Q: The target is the clostridial ribosomal silencing factor RsfS: MQEKELALQATQILYDHRAQDILGLRVAHLTVVTDYLVIASGTNALHVRALQEYLEEELEKKGVVRRRVEGEASGRWVVLDYGSVIVHLFHPEERAYYRLERLWDDGQNRLELPFNEDELVRERV

The starting nanobody, numbered sequentially, is: QVQLVESGGGSVQAGGSLRLSCAASGVTFSNSVLGWFRQAPGKQREFVAAINLRSGNTYYADSVKGRFTITRDNAKNTMYLQMDSLKPEDTAVYYCNAQTPLSIPPEGAYWGQGTQVTVSS

Structure prediction before any mutation:
Amino acid sequence: MQEKELALQATQILYDHRAQDILGLRVAHLTVVTDYLVIASGTNALHVRALQEYLEEELEKKGVVRRRVEGEASGRWVVLDYGSVIVHLFHPEERAYYRLERLWDDGQNRLELPFNEDELVRERV
Amino acid sequence: QVQLVESGGGSVQAGGSLRLSCAASGVTFSNSVLGWFRQAPGKQREFVAAINLRSGNTYYADSVKGRFTITRDNAKNTMYLQMDSLKPEDTAVYYCNAQTPLSIPPEGAYWGQGTQVTVSS
């Protein structure tokens, strides 16, 4: 799976499971660590853990296995390392406190996300 | 191991200038962002400025744009914050911060111990 496609699929899975404030960023020009960041919030710590599990399960069905996960125990800031894509899942308080996207969003590098207004109808099915 | 040491704080009159330094060791320039945060008494810590060490891109809080300038010296592994036209409301402890795309607590956000800046009217 190509790196950009992986990032977009991660955003779609998170959207389908009601993640908030979903953002995809191209970062290869900003760091050598990865090509894309995906940043999203759950509504609480339990939802963050559920988003992690949904993401891992759905990507694994597509043959994509994470390299590692950090921050899993607390459910307040979870990082999933897929190599070319790194996913950050936040409790809303941690998202507001750290404002991670401020450091990696240069105003020119946001991905166009694969969902629109019609996505609300799809979520019911 | 990442270590961040702030210096350059002090007391100045309103309208004055200070230059803060952050000496960063263990930080890989091709993967890191260095930043400045500040905390005034009784307030939450707030973002001030950041520089991406790979690209050179800079970011500023609205309250400091046009007055503060962040720069880097890669040869010295040091980031600087030039603070001009200082106001009493800039009074705070200033913290240096380092992050990568994989940064998470407790090791995810590396912080220095802070340097005091006091601006008197």
């Amino acid at each position: 799976m190509q790196e950009k496609e992986l990032a977009l699929q991660a955003t779609q899975i998170l959207y389908d499971h009601r993640a908030q404030d979903i953002l995809g960023l191209r970062v290869a020009h900003l760091t050598v660590v990865t090509d894309y960041l995906v940043i999203a919030s759950g509504t609480n710590a339990l939802h963050v853990r559920a988003l992690q599990e949904y993401l891992e399960e759905e990507l694994e069905k597509k043959g994509v296995v994470r390299r590692r996960v950090e921050g899993e125990a607390s459910g307040r800031w979870v990082v999933l390392d897929y190599g070319s894509v790194i996913v950050h899942l936040f409790h809303p308080e941690e998202r507001a406190y750290y404002r991670l996207e401020r450091l990696w969003d240069d105003g020119q590098n946001r991905l166009e996300l694969p969902f629109n207004e019609d996505e609300l109808v799809r979520e019911r099915v | 191991q990442v270590q961040l040491v702030e210096s350059g704080g002090g007391s100045v009159q309103a309208g004055g200038s200070l230059r803060l330094s952050c000496a960063a060791s263990g930080v890989t320039f091709s993967n890191s962002v260095l930043g400045w945060f500040r905390q005034a008494p009784g307030k939450q810590r707030e973002f001030v400025a950041a520089i991406n060490l790979r690209s050179g891109n800079t970011y500023y809080a609205d309250s400091v744009k046009g007055r503060f300038t962040i720069t880097r010296d890669n040869a010295k592994n040091t980031m600087y914050l030039q603070m001009d036209s200082l106001k009493p409301e800039d009074t705070a402890v200033y913290y240096c911060n380092a992050q990568t795309p994989l940064s998470i607590p407790p090791e995810g956000a590396y912080w220095g111990q802070g340097t005091q800046v006091t601006v008197s009217s």

A: All structures and binding changes here are computed predictions, not lab measurements.

Q: The binder's Asn31, in CDR1, makes a backbone hydrogen bond to target Thr31 and contacts target Val33; its Gly108, in CDR3, has no steady partner. True or false: isoleucine in place of Asn31, with threonine in place of Gly108, weakens binding.

A: False, predicted binding is much stronger, and this mutant becomes the parent. Ile31 has no steady contact, and Thr108 grazes target Glu70. Binder Ser30 releases target Val32, while binder Ser32 engages target Thr31 and Trp104, and framework Arg45 hydrogen-bonds to target Tyr97. The interface seems to resettle, though neither edit can be credited alone.

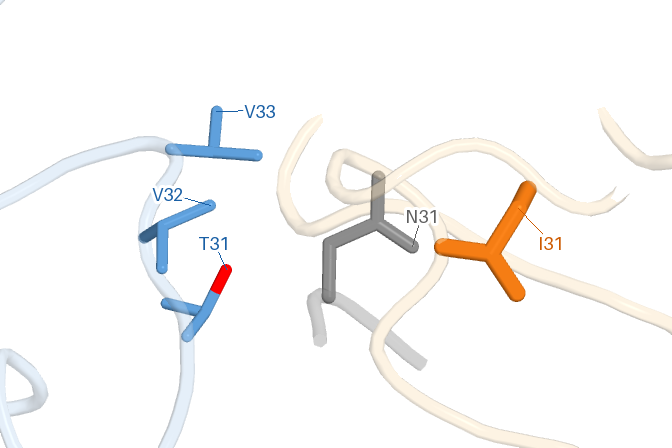
Isoleucine in place of Asn31 near target Thr31, Val32 and Val33, with the old side chain gray, the new orange and target residues blue. In every panel, a dashed line is a polar contact in that particular model; some don't hold up in repeat predictions, and the text doesn't count them.

Q: Binder Pro101, in CDR3, nestles against target Thr31, Val33, Thr34 and Trp104, its backbone hydrogen-bonding to His88. Would leucine in place of Pro101 disrupt binding?

A: Yes, severely in the prediction, which yields no reliable complex. Proline's compact ring probably both fits this spot and braces the loop.

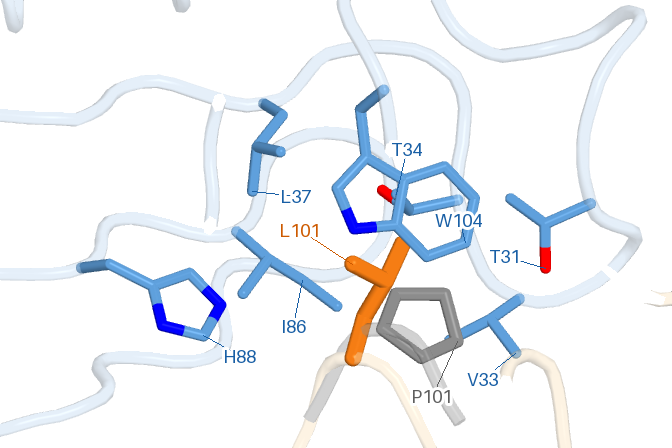
Leucine in place of Pro101, near target Thr31, Val33, Thr34, His88 and Trp104.

Q: In CDR1, Phe29 brushes target Val32, and the binder's Val33 rests on target Trp104. Would ordering leucine in place of Phe29, with isoleucine in place of Val33, give me a better binder?

A: Yes, a better predicted binder, and the new parent. Both keep the same partners. Isoleucine may cover the tryptophan more fully, but the edits aren't separated.

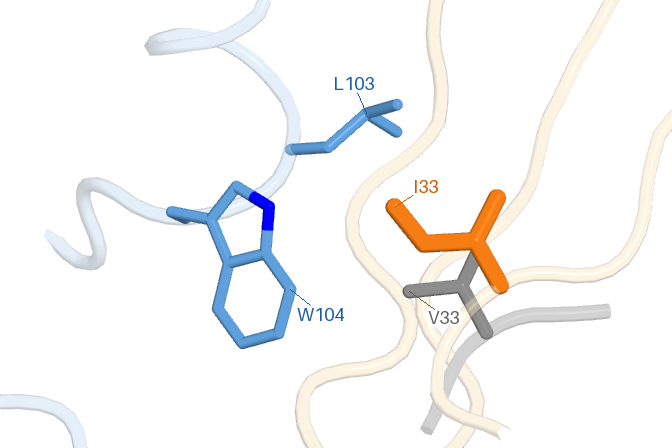
Isoleucine in place of Val33, near target Leu103 and Trp104.

Q: Binder Leu29 grazes target Val32, and binder Pro101 sits against target Thr31, Val33 and Trp104. Does isoleucine in place of Leu29, with threonine in place of Pro101, weaken binding?

A: Yes, predicted binding is far weaker, with no dependable arrangement. Losing the proline is again the suspect, although the other edit may contribute.

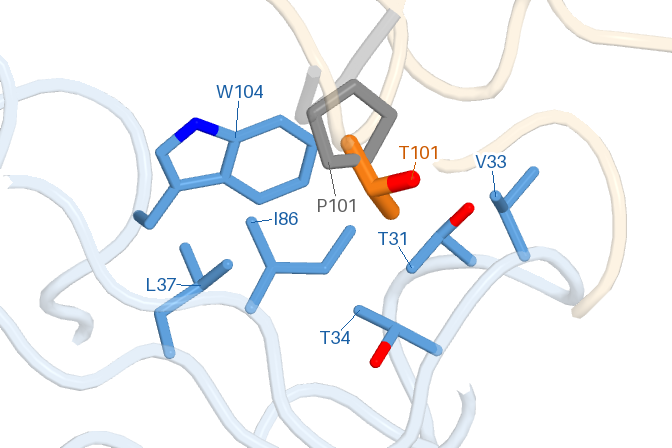
Threonine in place of Pro101, near target Thr31, Val33, Thr34 and Trp104.

Q: Ser55, in CDR2, lightly contacts target Leu30. Give me a call on glycine in place of Ser55: keep, cut or indifferent?

A: Cut; predicted binding worsens. Glycine retains that light contact, so contacts don't explain the loss.

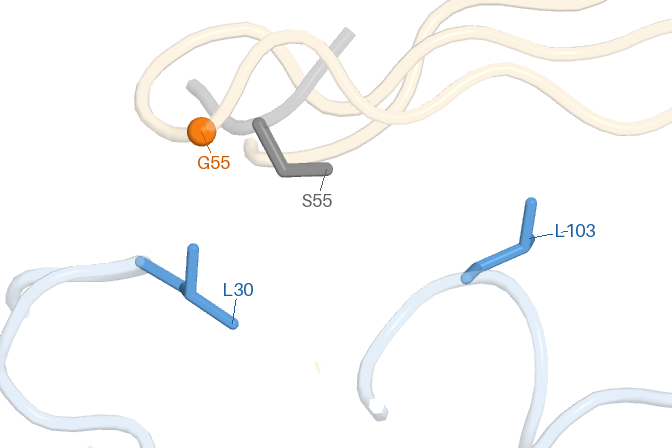
Glycine in place of Ser55, near target Leu30 and Leu103.

Q: Binder Ser32 hydrogen-bonds to target Thr31 and leans on target Trp104. True or false: aspartate in place of Ser32 weakens binding.

A: True, modelled binding falls sharply. Aspartate keeps both interactions and adds packing against target Thr31. The cost may lie in stripping water from a charge beside nonpolar surface.

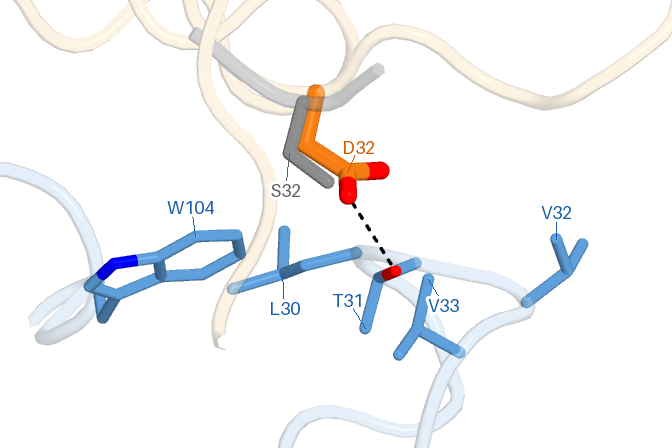
Aspartate in place of Ser32, near target Thr31, Val32 and Trp104.

Q: Ser32 has those same partners, and Ala50, in CDR2, skims target Leu103. Would tyrosine in place of both Ser32 and Ala50 disrupt binding?

A: Yes, predicted binding suffers greatly, and the placement becomes uncertain. Either large ring could crowd a space suited to a small residue.

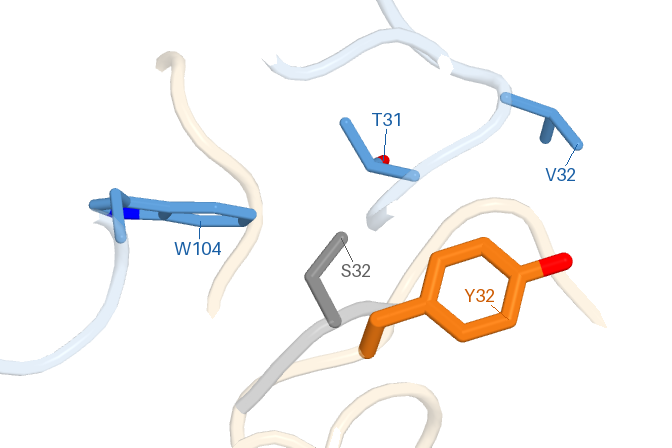
Tyrosine in place of Ser32, near target Thr31, Val32 and Trp104.

Q: In CDR2, Asn52 brushes target Leu30 and Trp104, and Ser55 brushes Leu30 too. Would ordering glycine in place of Asn52, with histidine in place of Ser55, give me a better binder?

A: No, a worse one is expected. His55 settles on target Leu30, but Gly52 only grazes target Leu103, which binder Tyr59 releases. The new packing may not repay what is lost.

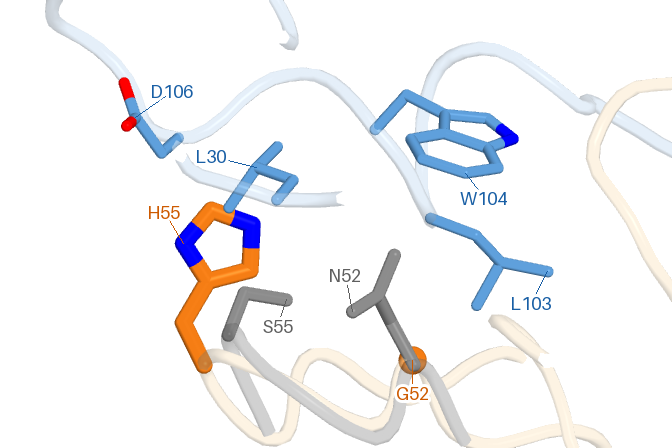
Glycine in place of Asn52 and histidine in place of Ser55, near target Leu30, Leu103 and Trp104.

Q: Binder Ser32 meets target Thr31 and Trp104, while Leu102, in CDR3, lies against target Asp81 and Ile86. Does arginine in place of Ser32, with isoleucine in place of Leu102, weaken binding?

A: Yes, greatly in the prediction, and no trustworthy complex emerges. Arginine's bulk and charge or isoleucine's branching near the backbone could be responsible.

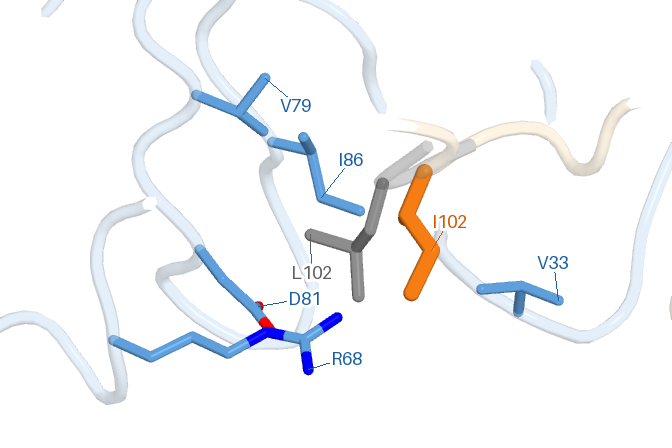
Isoleucine in place of Leu102, near target Val79, Asp81 and Ile86.

Q: In CDR2, Arg54 lies along target His29 and Leu30, and Tyr59 covers target Arg102 and Leu103. Keep, cut or indifferent: tryptophan in place of Arg54, with alanine in place of Tyr59?

A: Cut; computed binding is far worse. Trp54 trades target His29 for Thr31, and Ala59 loses target Arg102. Alanine probably leaves a gap on that helix, though either edit could matter.

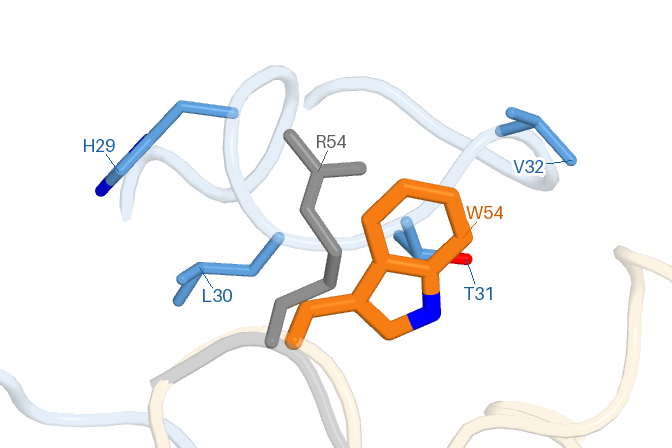
Tryptophan in place of Arg54, near target His29, Leu30 and Thr31.

Q: Binder Leu29 skims target Val32, and binder Leu102 contacts target Asp81 and Ile86. True or false: phenylalanine in place of both Leu29 and Leu102 weakens binding.

A: True, it is predicted to weaken. Phe29 presses on target Val32, and Phe102 adds target Arg68, Glu70 and Val79. Wider contact needn't mean better fit; these largely charged neighbors may suit the ring poorly.

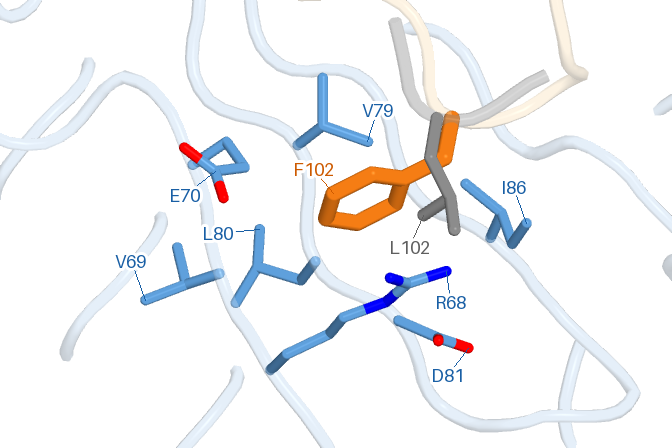
Phenylalanine in place of Leu102, near target Arg68, Glu70, Val79, Asp81 and Ile86.

Q: Ser30, in CDR1, grazes target Val33, and binder Arg54 contacts target His29 and Leu30. Would glycine in place of Ser30, with tyrosine in place of Arg54, disrupt binding?

A: Yes, modelled binding declines. Gly30 brushes target Thr31, Val32 and Val33, while Tyr54, like tryptophan, swaps His29 for Thr31 on the target. Arginine's flexible chain may follow this loop better, or glycine may loosen CDR1.

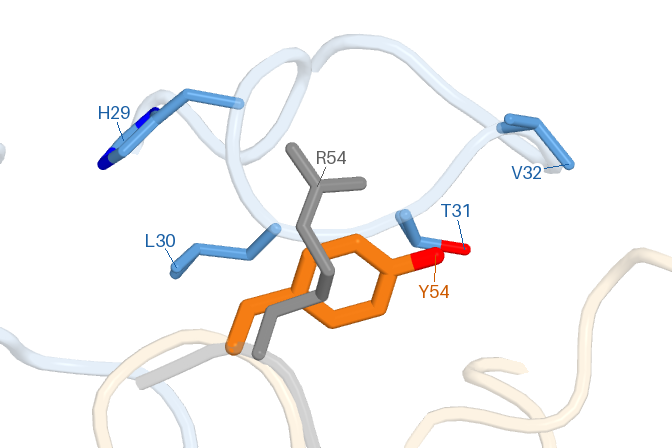
Tyrosine in place of Arg54, near target His29, Leu30 and Thr31.

Q: Binder Ile33 rests on target Trp104, and binder Tyr59 on target Arg102 and Leu103. Would ordering valine in place of Ile33, with lysine in place of Tyr59, give me a better binder?

A: No, a much worse predicted binder. The restored valine contacts target Leu103 and Trp104, but Lys59 loses target Arg102. Like charges may repel, though alanine lost that contact too, suggesting the ring itself matters.

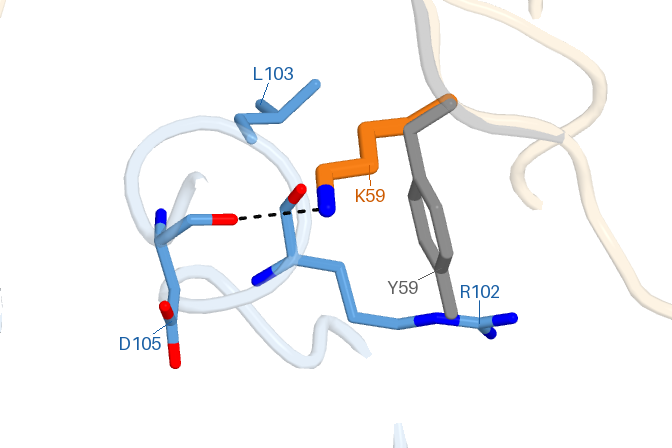
Lysine in place of Tyr59 near target Arg102, Leu103 and Asp105, with the old binder laid onto the new pose.

Q: Binder Asn52 sits lightly against target Leu30 and Trp104. Does serine in place of Asn52 weaken binding?

A: Yes, predicted binding drops steeply, leaving the complex ill-defined. Asparagine hydrogen-bonds to the backbone of target Leu30 in the starting design, and serine may be too short. That doesn't explain why the glycine mutant lost less.

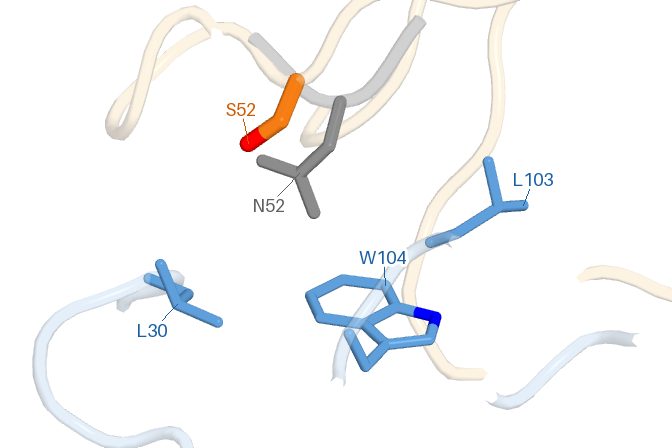
Serine in place of Asn52, near target Leu30, Leu103 and Trp104.

Q: Binder Arg54 contacts target His29 and Leu30, and Ser103, in CDR3, grazes target Trp77. Keep, cut or indifferent: isoleucine in place of Arg54, with glycine in place of Ser103?

A: Cut; expected binding is far poorer, with no convincing placement. Isoleucine lacks arginine's reach, and glycine may slacken CDR3.

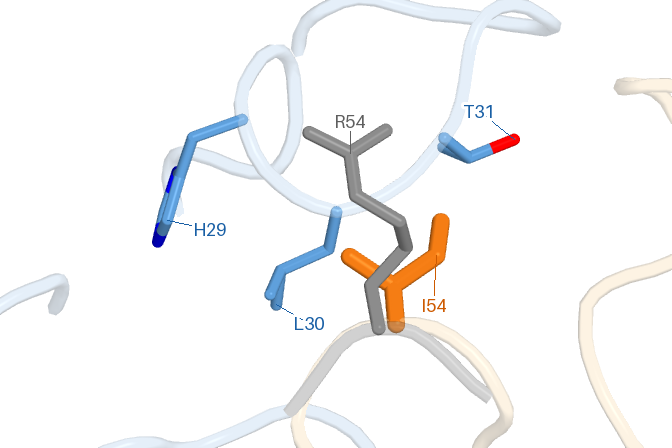
Isoleucine in place of Arg54 near target His29, Leu30 and Thr31, with the mutant laid onto the parent's pose.

Q: Binder Ser103 has only that light contact with target Trp77. True or false: threonine in place of Ser103 weakens binding.

A: False, predicted binding strengthens, and this becomes the parent. Thr103 merely brushes target Trp77 and His88, but binder Leu102 now reaches target Val79, and binder Pro106 reaches target Tyr98. The branched side chain may steady CDR3 and help its neighbors pack.

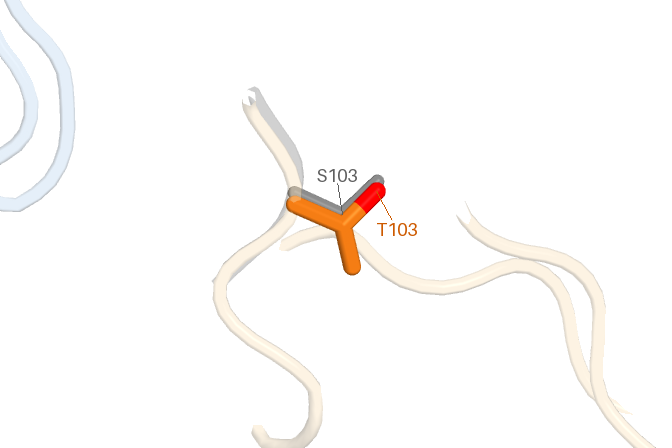
Threonine in place of Ser103, with no target residue close enough to be drawn.

Q: Binder Ile33 contacts target Trp104, and binder Arg54 now spans target His29, Leu30 and Thr31. Would leucine in place of Ile33, with glycine in place of Arg54, disrupt binding?

A: Yes, heavily in the prediction, which finds no reliable fit. Glycine removes arginine's packing surface, and leucine's different branching may also hurt.

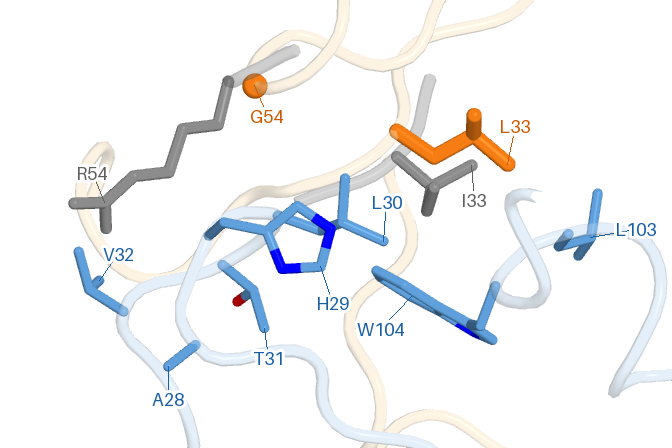
Leucine in place of Ile33 and glycine in place of Arg54, near target His29, Leu30, Thr31 and Trp104.

Q: Binder Ser32 and Pro101 both meet target Thr31 and Trp104; the proline also contacts target Val33, Thr34 and His88. Would ordering aspartate in place of Ser32, with asparagine in place of Pro101, give me a better binder?

A: No, a far worse predicted binder, with an uncertain placement. Aspartate already hurt alone, and losing the proline probably adds to that.

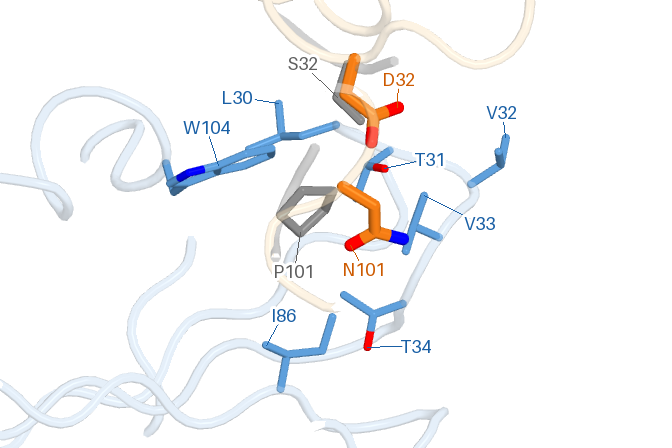
Aspartate in place of Ser32 and asparagine in place of Pro101 near target Thr31, Val33 and Trp104, with the mutant laid onto the parent's pose.

Q: Which design comes out best?

A: The parent carrying Leu29, Ile31, Ile33, Thr103 and Thr108, confidently modelled and predicted to bind far better than the start: QVQLVESGGGSVQAGGSLRLSCAASGVTLSISILGWFRQAPGKQREFVAAINLRSGNTYYADSVKGRFTITRDNAKNTMYLQMDSLKPEDTAVYYCNAQTPLTIPPETAYWGQGTQVTVSS

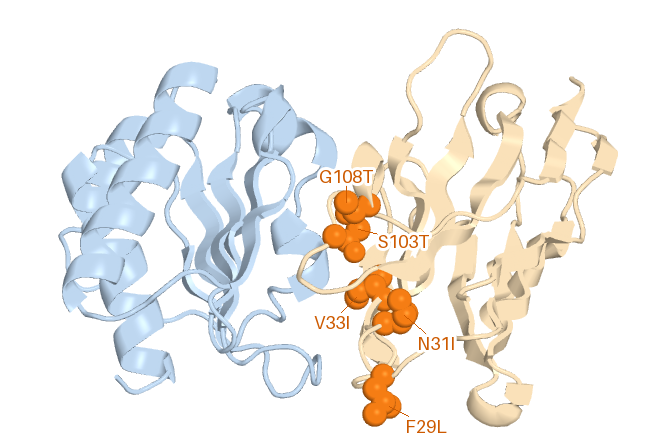
The final complex, with the target pale blue, the binder pale orange and the changed side chains as orange spheres.

Q: What does this target want from a binder?

A: Around target Thr31 and Trp104, the predictions favor the binder's rigid Pro101, small neutral Ser32 and branched hydrophobic Ile33. Along the target's His29 to Thr31 loop, they favor binder Asn52 for its backbone hydrogen bond and Arg54 for its reach. The target's Arg102 and Leu103 suit aromatic cover from binder Tyr59 and Phe47.

In CDR3, aliphatic Leu102 and Ile104 cover the target strands around Val79, with Thr103 between them, while Pro105 and Pro106 meet target Trp77 and Tyr98, respectively. The framework, never edited, adds packing at target Tyr97 and Tyr98 and a salt bridge from binder Asp62 to target Arg99.

The predictions argue against replacing the binder's Pro101, putting aspartate at position 32, shortening Asn52 or using glycine at 55. Less certainly, since those edits came in pairs, they disfavor bulk at 32 or 102 and replacing Arg54 or Tyr59.